Reading mutations at a nanobody interface with a CUB domain protein

The starting design is a nanobody (VHH) of 113 residues, modelled against a CUB domain-containing protein from Meloidogyne. It rests across strands and loops of the target, using all three complementarity-determining regions (CDRs) and part of its framework.

Starting nanobody: EVQLVESGGGVVQPGGSLRLSCVASRITDSIYFMAWYRQTPGNQRDWLATILYRGSTYYADSVKGRFTVSRDNAKNTVYLQMNSLRPEDTALYYCRDMQHMYWGQGTLVTVSS

Target: MKHALEYLTITGTSSEQNELTGTIGNDDFTSREFSSCHWHLQAPQGKLIELEVVRLGSQTSCHEACFYGNVEFKLRADFTRTGIRMCCQSDIPPTGLKLLSETNLVVLSLYTRKGTQTFTLRHRYI

Folding the sequences together gives this model.
Amino acid sequence: MKHALEYLTITGTSSEQNELTGTIGNDDFTSREFSSCHWHLQAPQGKLIELEVVRLGSQTSCHEACFYGNVEFKLRADFTRTGIRMCCQSDIPPTGLKLLSETNLVVLSLYTRKGTQTFTLRHRYI
Amino acid sequence: EVQLVESGGGVVQPGGSLRLSCVASRITDSIYFMAWYRQTPGNQRDWLATILYRGSTYYADSVKGRFTVSRDNAKNTVYLQMNSLRPEDTALYYCRDMQHMYWGQGTLVTVSS
């Protein structure tokens, strides 16, 4: 269905992390090719971005190999490399998973070719 | 296809230590994001620790201060040093390649007197 690109400036503090939710697809969605949405999260130069992933995936997106879609977190400076990919709530601890970028820029991507793919995370810079 | 092999499990007394290894083979690029999990019968796998390529680490509260994850990039290996082991640490321990979405077969740790 829709491909989107979002830009988000990270302004959070350590005690008041901002929350971001992303969703792509729906329960009836099916396609041979992936639909995608991307977020470019940017902190001030010289800062790093901390993400706390608290929810991700759905029953329709969850698969051992993420065949139906995933959330991809590109945390490294070289964005041509494959990021961290997850598609099931069980891919993270019940209390969430903290990730730290290498630079002031993170690219998040949602992909789906069947059903709904989603995430909820908190973010801040440090 | 990436293959992950865990080793180093065994039987230890409470308060003891073990060092687990996870060797990645058939890799076309460097291992960037590896995690350790454990599983008891009838339960989902529990996340324990994560290590990124440059050595940044993250730990579940239940193991923070007792377990240390590390890596040797030349050997494509990650380690889990487990200290101050308790009976509740008894489980099958897995490593996972979070970049390519592969799991190892697991290594058994038993903590008992």
């Amino acid at each position: 269905m829709k491909h989107a690109l979002e830009y988000l400036t990270i302004t959070g503090t350590s005690s008041e992390q901002n929350e971001l939710t992303g969703t792509i697809g729906n329960d009836d969605f099916t396609s041979r090719e992936f639909s995608s949405c991307h977020w470019h999260l940017q902190a001030p130069q010289g800062k790093l971005i901390e993400l706390e992933v608290v929810r991700l995936g759905s029953q329709t997106s969850c698969h051992e190999a993420c065949f139906y879609g995933n959330v991809e977190f590109k945390l490294r400076a070289d964005f041509t490399r494959t990021g961290i990919r997850m598609c099931c709530q069980s891919d993270i601890p019940p209390t969430g998973l903290k990730l730290l970028s290498e630079t002031n820029l993170v690219v998040l991507s949602l992909y789906t070719r069947k059903g709904t793919q989603t995430f909820t995370l908190r973010h801040r810079y440090i | 296809e990436v293959q992950l092999v865990e080793s180093g499990g065994g039987v230890v007394q409470p308060g003891g230590s073990l060092r687990l290894s996870c060797v990645a083979s058939r890799i076309t690029d460097s291992i960037y994001f590896m995690a350790w999990y454990r599983q008891t019968p009838g339960n989902q796998r529990d996340w324990l620790a994560t290590i990124l390529y440059r050595g940044s680490t993250y730990y579940a509260d239940s193991v923070k201060g007792r377990f240390t994850v590390s890596r040797d990039n030349a050997k494509n290996t990650v380690y889990l040093q487990m200290n101050s082991l308790r009976p509740e640490d008894t489980a099958l321990y897995y490593c996972r390649d979070m970049q390519h979405m592969y799991w190892g077969q697991g290594t058994l740790v038993t903590v008992s007197s």

All structures and binding outcomes here are computed predictions, and none comes from an experiment. Residues are numbered sequentially along each chain, not by an antibody scheme.

In CDR3, binder M98 forms a backbone-to-backbone hydrogen bond with target R85 and lies against M86. Binder R96 makes a salt bridge with target D91, Q99 hydrogen bonds to the backbone of target T82, and M101 rests on target C66 and R85. In CDR1, Y32 meets target R76 while F33 covers target I84 and L99. Y58 in CDR2 leans on target K98. From the framework, Y37 hydrogen bonds to the backbone of target D91 and W47 touches target P93.

Each design is compared with the parent sequence, meaning the best one so far.

What does Y53L in the binder's CDR2 do?

Prediction: The ranking is about the same, and the parent sequence stays. Tyrosine only grazes target R76, as does leucine. Binder D29 gains contact with target R81 and binder S30 gains a backbone hydrogen bond to target R76, without any evident benefit.

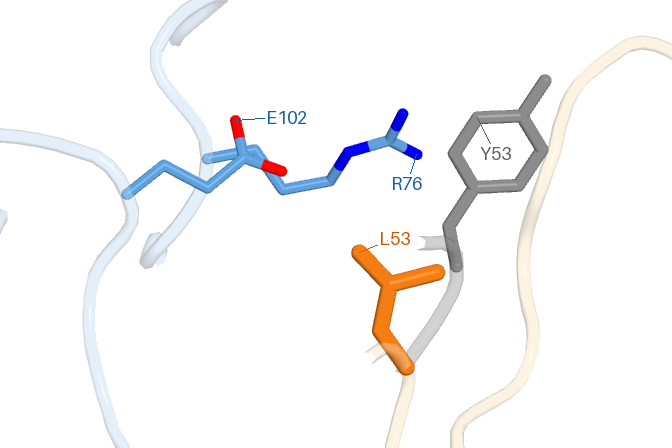
Y53L near target R76 and E102, with the old side chain in gray, the new one in orange and target residues in blue. Each close-up shows one of several predicted models, with close polar atoms joined by dashes; the description keeps to bonds found in a majority of the models.

How does Y58H, further along CDR2, fare?

Prediction: It ranks worse and is set aside. Tyrosine lies against target K98, whereas the histidine design cannot be placed on the target with confidence. The smaller, more polar ring may cover this surface less well, but there are no reliable new contacts to check that against.

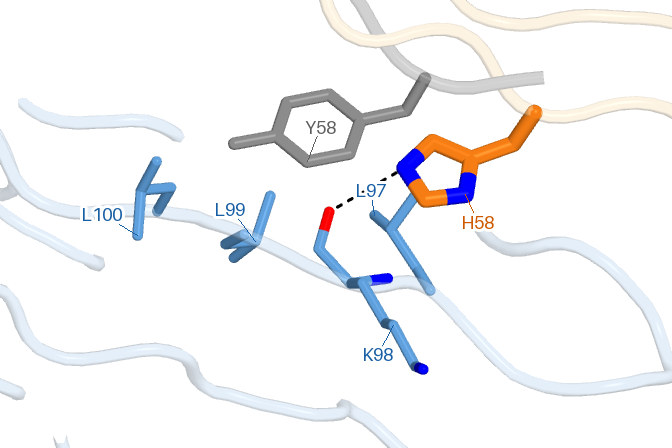
Y58H beside target L97, K98, L99 and L100.

What follows from S30D/F33L in CDR1?

Prediction: The pair is predicted to stabilize the complex, and this design becomes the parent sequence. S30 has no lasting contact, while D30 brushes target R76 and R81, bringing a negative charge near the arginines. L33 keeps the contact that phenylalanine makes with target I84 but trades L99 for L97, all hydrophobic strand residues.

Elsewhere, binder D29 meets target R81, and binder R54 and R96 gain hydrogen bonds to the backbones of target S101 and E64, respectively. Charge complementarity and a better hydrophobic fit are both plausible, but neither mutation can be credited alone.

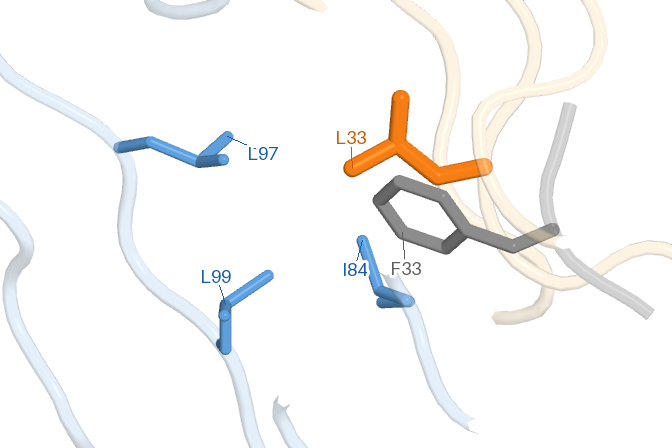
F33L among target I84, L97 and L99.

Does L33H help, hurt or change nothing?

Prediction: It is expected to hurt, so leucine stays. Histidine still reaches target I84 but loses L97, which suggests that a polar ring suits this greasy patch poorly. Binder Q99 gains a hydrogen bond to target R76 while losing those to T82 and R85, and binder R96 loses its bond to the backbone of target E64.

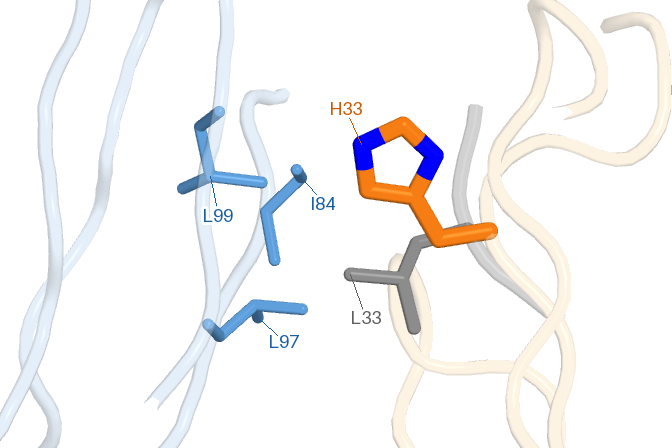
L33H with target I84, L97 and L99.

What happens with Y32N, one position earlier in CDR1?

Prediction: The mutation is predicted to destabilize the complex and is dropped. In the parent sequence, Y32 hydrogen bonds to target R76 and lies against both R76 and I84. Asparagine holds no stable contact, probably because it is too short and lacks the ring's broad face. The contact of binder D29 with target R81 also disappears, as does the bond from binder R54 to target S101.

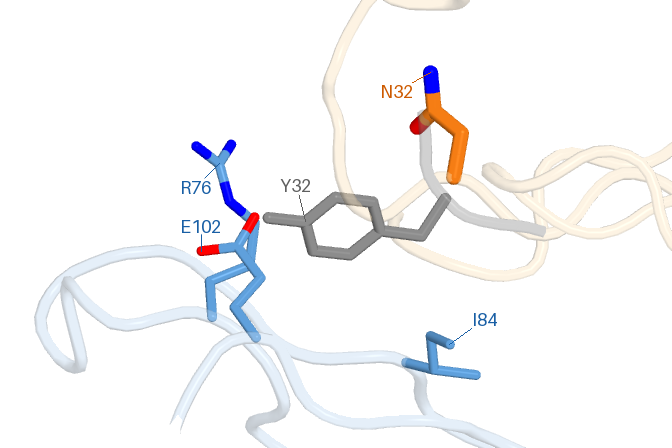
Y32N near target R76, I84 and E102.

Where does Y58G rank?

Prediction: It ranks worse, and tyrosine is retained. Y58 now spans target P93 and L97 and hydrogen bonds to the backbone of K98. Glycine, with no side chain, keeps none of this, and binder R54 loses its bond to target S101. Lost packing is the likely cause, perhaps along with a more flexible backbone.

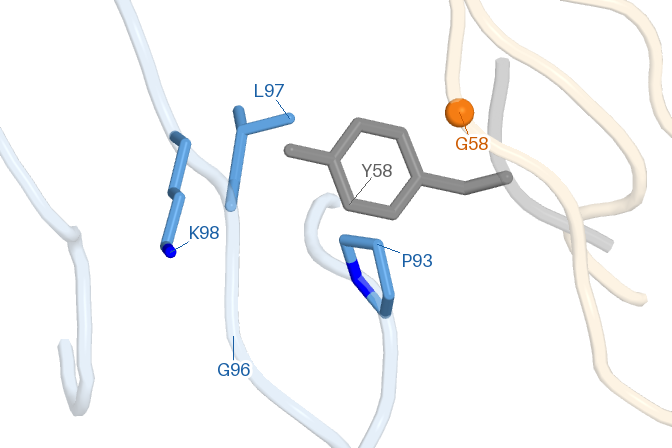
Y58G alongside target P93, G96, L97 and K98.

How does the complex respond to L52P/Y58F in CDR2?

Prediction: Together they are expected to hurt, and neither is kept. L52 lightly touches target L97, K98 and L99, while proline has no settled contact. F58 rests on target K98 but lacks the tyrosine's hydrogen bond and its contacts with P93 and L97. Binder Y53 gains contact with target R76, but binder D29, R45 and R54 lose their links to target R81, E64 and S101, respectively. Proline may distort the loop, or the missing hydroxyl may matter; this design cannot separate the two.

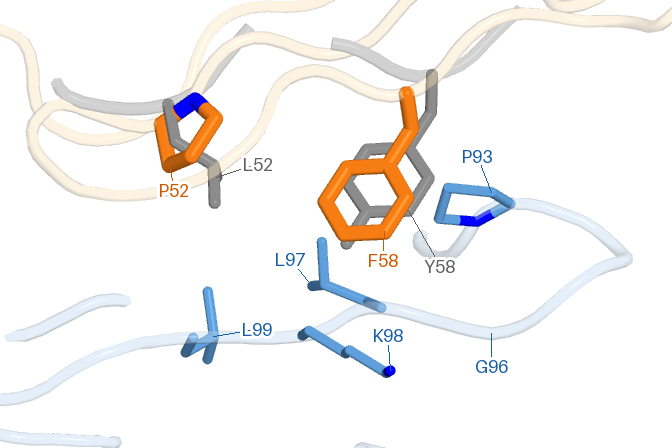
L52P/Y58F with target P93, G96, L97, K98 and L99.

What is the effect of R96Q in CDR3?

Prediction: This design ranks far worse and is discarded. Arginine forms a salt bridge with target D91, on a helix, and a hydrogen bond to the backbone of E64, in a loop. Glutamine is shorter and uncharged, but the design yields no trustworthy binding arrangement, so it is uncertain whether losing those contacts explains the drop.

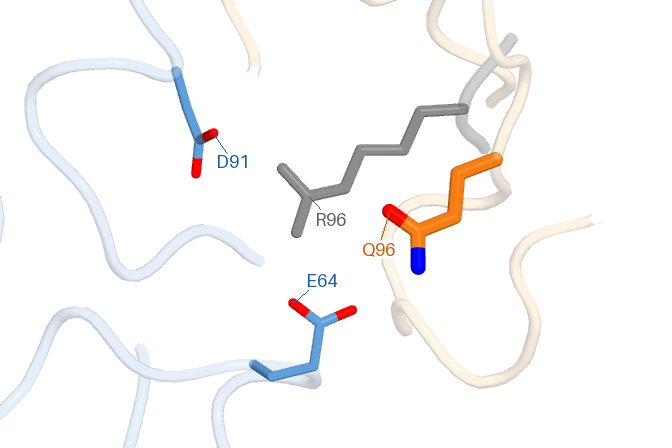
R96Q near target E64 and D91.

What comes of Q99D, also in CDR3?

Prediction: It is expected to help and joins the parent sequence. Glutamine touches target T82, hydrogen bonds to its backbone and makes a backbone hydrogen bond to R85. Aspartate only skims target R76, T82, G83 and I84, so its direct contacts do not explain the gain. Binder D30 adds a backbone hydrogen bond to target R81, while binder R54 loses its bond to target S101. One possibility is that added negative charge suits this arginine-rich area.

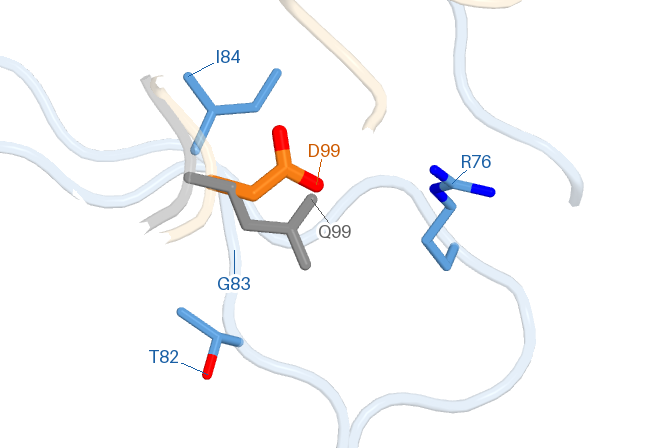
Q99D beside target R76, T82, G83 and I84.

How does the neighbouring mutation M98F compare?

Prediction: Phenylalanine is predicted to stabilize the complex and is carried forward. Both residues pair their backbone with that of target R85 and lie against M86 and D91. The larger, more rigid ring may fill the same space more snugly. Binder D30 also gains a salt bridge with target R81, which could contribute.

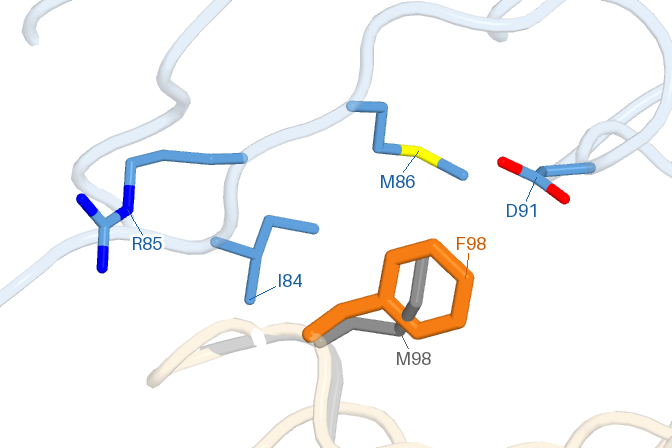
M98F with target I84, R85, M86 and D91.

What does S56D in CDR2 do to the ranking?

Prediction: It makes little difference and is not adopted. Neither serine nor aspartate has a steady partner on the target, so the new charge appears to have nothing to work with. Elsewhere, binder L33 picks up target M86 and binder Y37 loses its hydrogen bond to target D91.

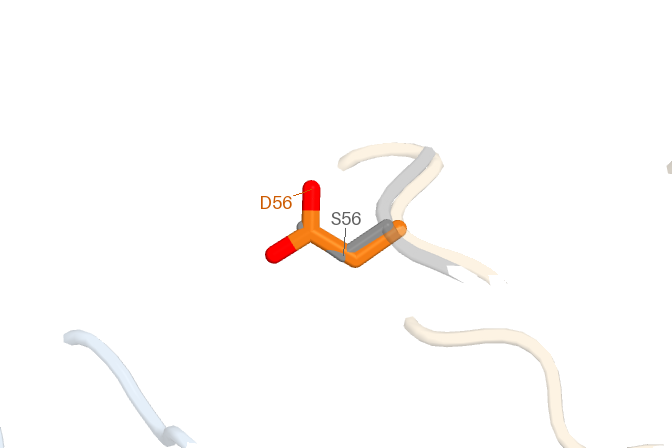
S56D, with no target residue close enough to be drawn.

How does F98T in CDR3 fare?

Prediction: Threonine ranks worse, so phenylalanine remains. The backbone hydrogen bond to target R85 and the contact with M86 survive, but the contact with D91 does not. Although threonine generally suits strand-like backbones, this position seems to reward a side chain with more reach.

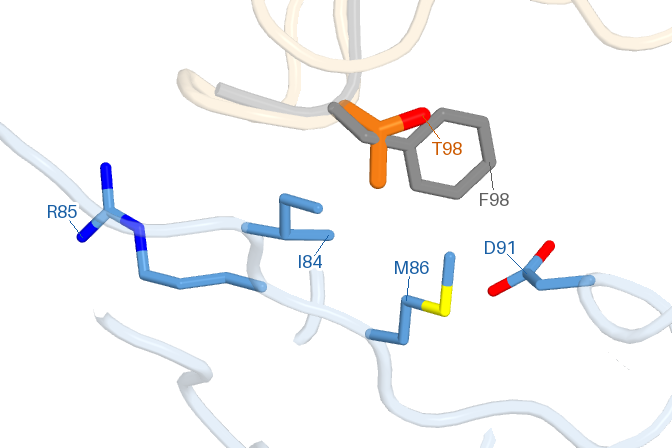
F98T beside target I84, R85, M86 and D91.

What results from R54K/S56D in CDR2?

Prediction: The design is roughly level with the parent sequence, which stays. Arginine rests on target L100 and lysine does not, while position 56 still has no regular contact. Again binder L33 gains target M86 and binder Y37 loses its bond to target D91.

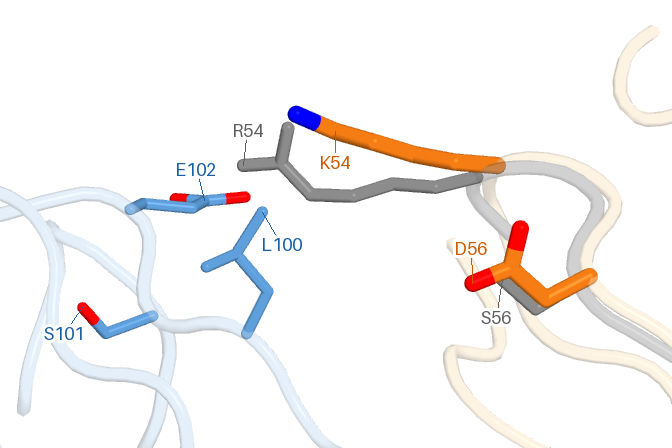
R54K/S56D near target L100, S101 and E102.

What does R54K do by itself?

Prediction: No clear change is expected, and arginine is kept. The contact with target L100 goes, with the same shifts at binder L33 and Y37. Since each mutation is neutral alone, the paired result is unlikely to hide a gain cancelled by a loss, and the contact of R54 with L100 appears to add little.

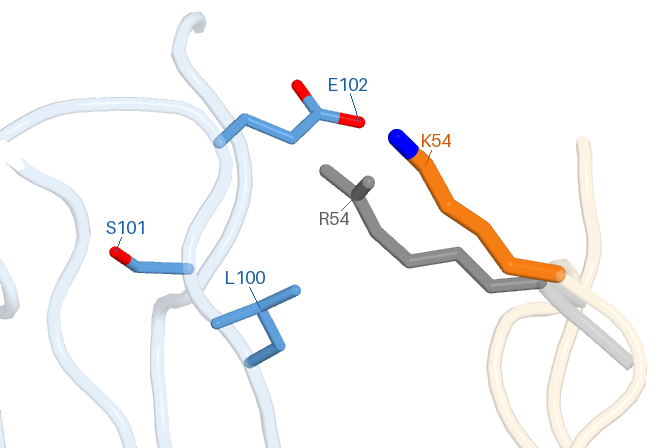
R54K with target L100, S101 and E102.

What happens with L33S in CDR1?

Prediction: It is predicted to destabilize the complex greatly and is rejected. Like histidine, serine keeps target I84 but loses L97. Binder D29 also loses contact with target R81, and binder D30 loses its backbone hydrogen bonds to target R76 and R81. New contacts from binder L52 to target L97, and from binder Y53 to target L75 and the L100 backbone, do not compensate. Leucine may both cover the hydrophobic patch and hold CDR1 in position.

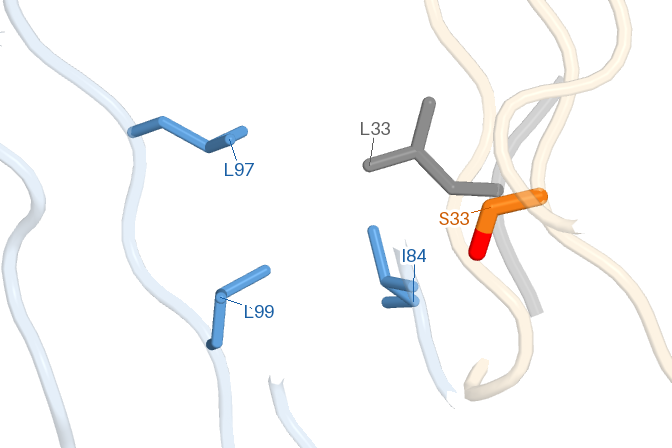
L33S among target I84, L97 and L99.

Where does R96H in CDR3 rank?

Prediction: It ranks about the same, leaving the parent sequence in place. Histidine makes no persistent contact, giving up the salt bridge with target D91 and the bond to the E64 backbone. Binder W103 loses its own bond to that backbone too. The salt bridge therefore seems dispensable here. The contacts do not explain why histidine is tolerated when glutamine is not, though this parent sequence differs in carrying F98 and D99.

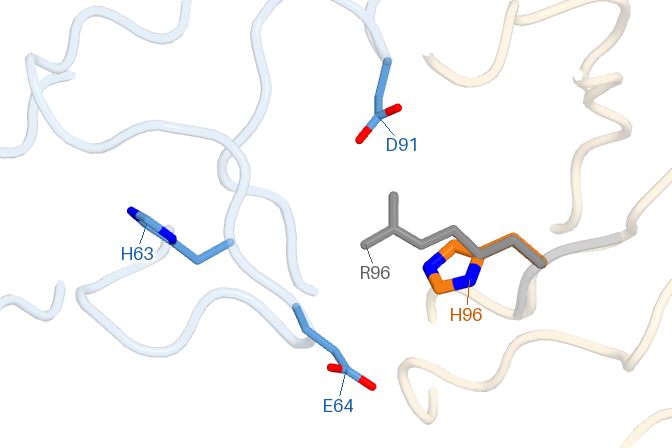
R96H near target H63, E64 and D91.

The best design overall carries S30D/F33L/M98F/Q99D. It ranks far better than the starting design, and its interface is predicted with confidence.

Final nanobody: EVQLVESGGGVVQPGGSLRLSCVASRITDDIYLMAWYRQTPGNQRDWLATILYRGSTYYADSVKGRFTVSRDNAKNTVYLQMNSLRPEDTALYYCRDFDHMYWGQGTLVTVSS

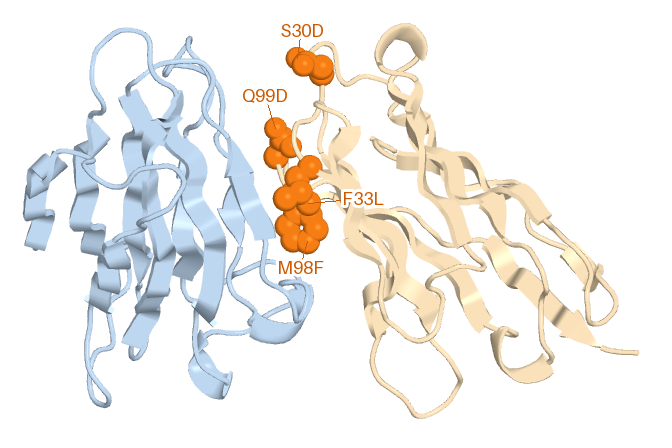
The whole final complex, with the target in pale blue, the binder in pale orange and the side chains of S30D/F33L/M98F/Q99D as orange spheres.

Against this target, the predictions favor hydrophobic cover for the strand residues. Binder position 33 suits leucine over target I84 and L97. Position 98 prefers phenylalanine to methionine or threonine, lying on target M86 and D91 while its backbone pairs with R85. Tyrosine is favored at binder position 32, against target L75, R76 and I84, and at 58, against target P93 and L97. Each tyrosine also hydrogen bonds to the target backbone, at L100 and K98 respectively.

The predictions also favor acidic residues near target R76 and R81. In the final model, binder D30 forms salt bridges with both and D29 with R81, although S30D is never tested alone. Aspartate is also preferred to glutamine at binder position 99. Framework residues Y37, R45, W47 and W103 add contacts whose importance is untested.

The predictions argue against small or polar replacements at binder positions 32, 33, 58 and 98, against L52P/Y58F as a pair, and against glutamine at 96, where arginine or histidine serves. Positions 53, 54 and 56 tolerate the mutations tried but gain nothing from them.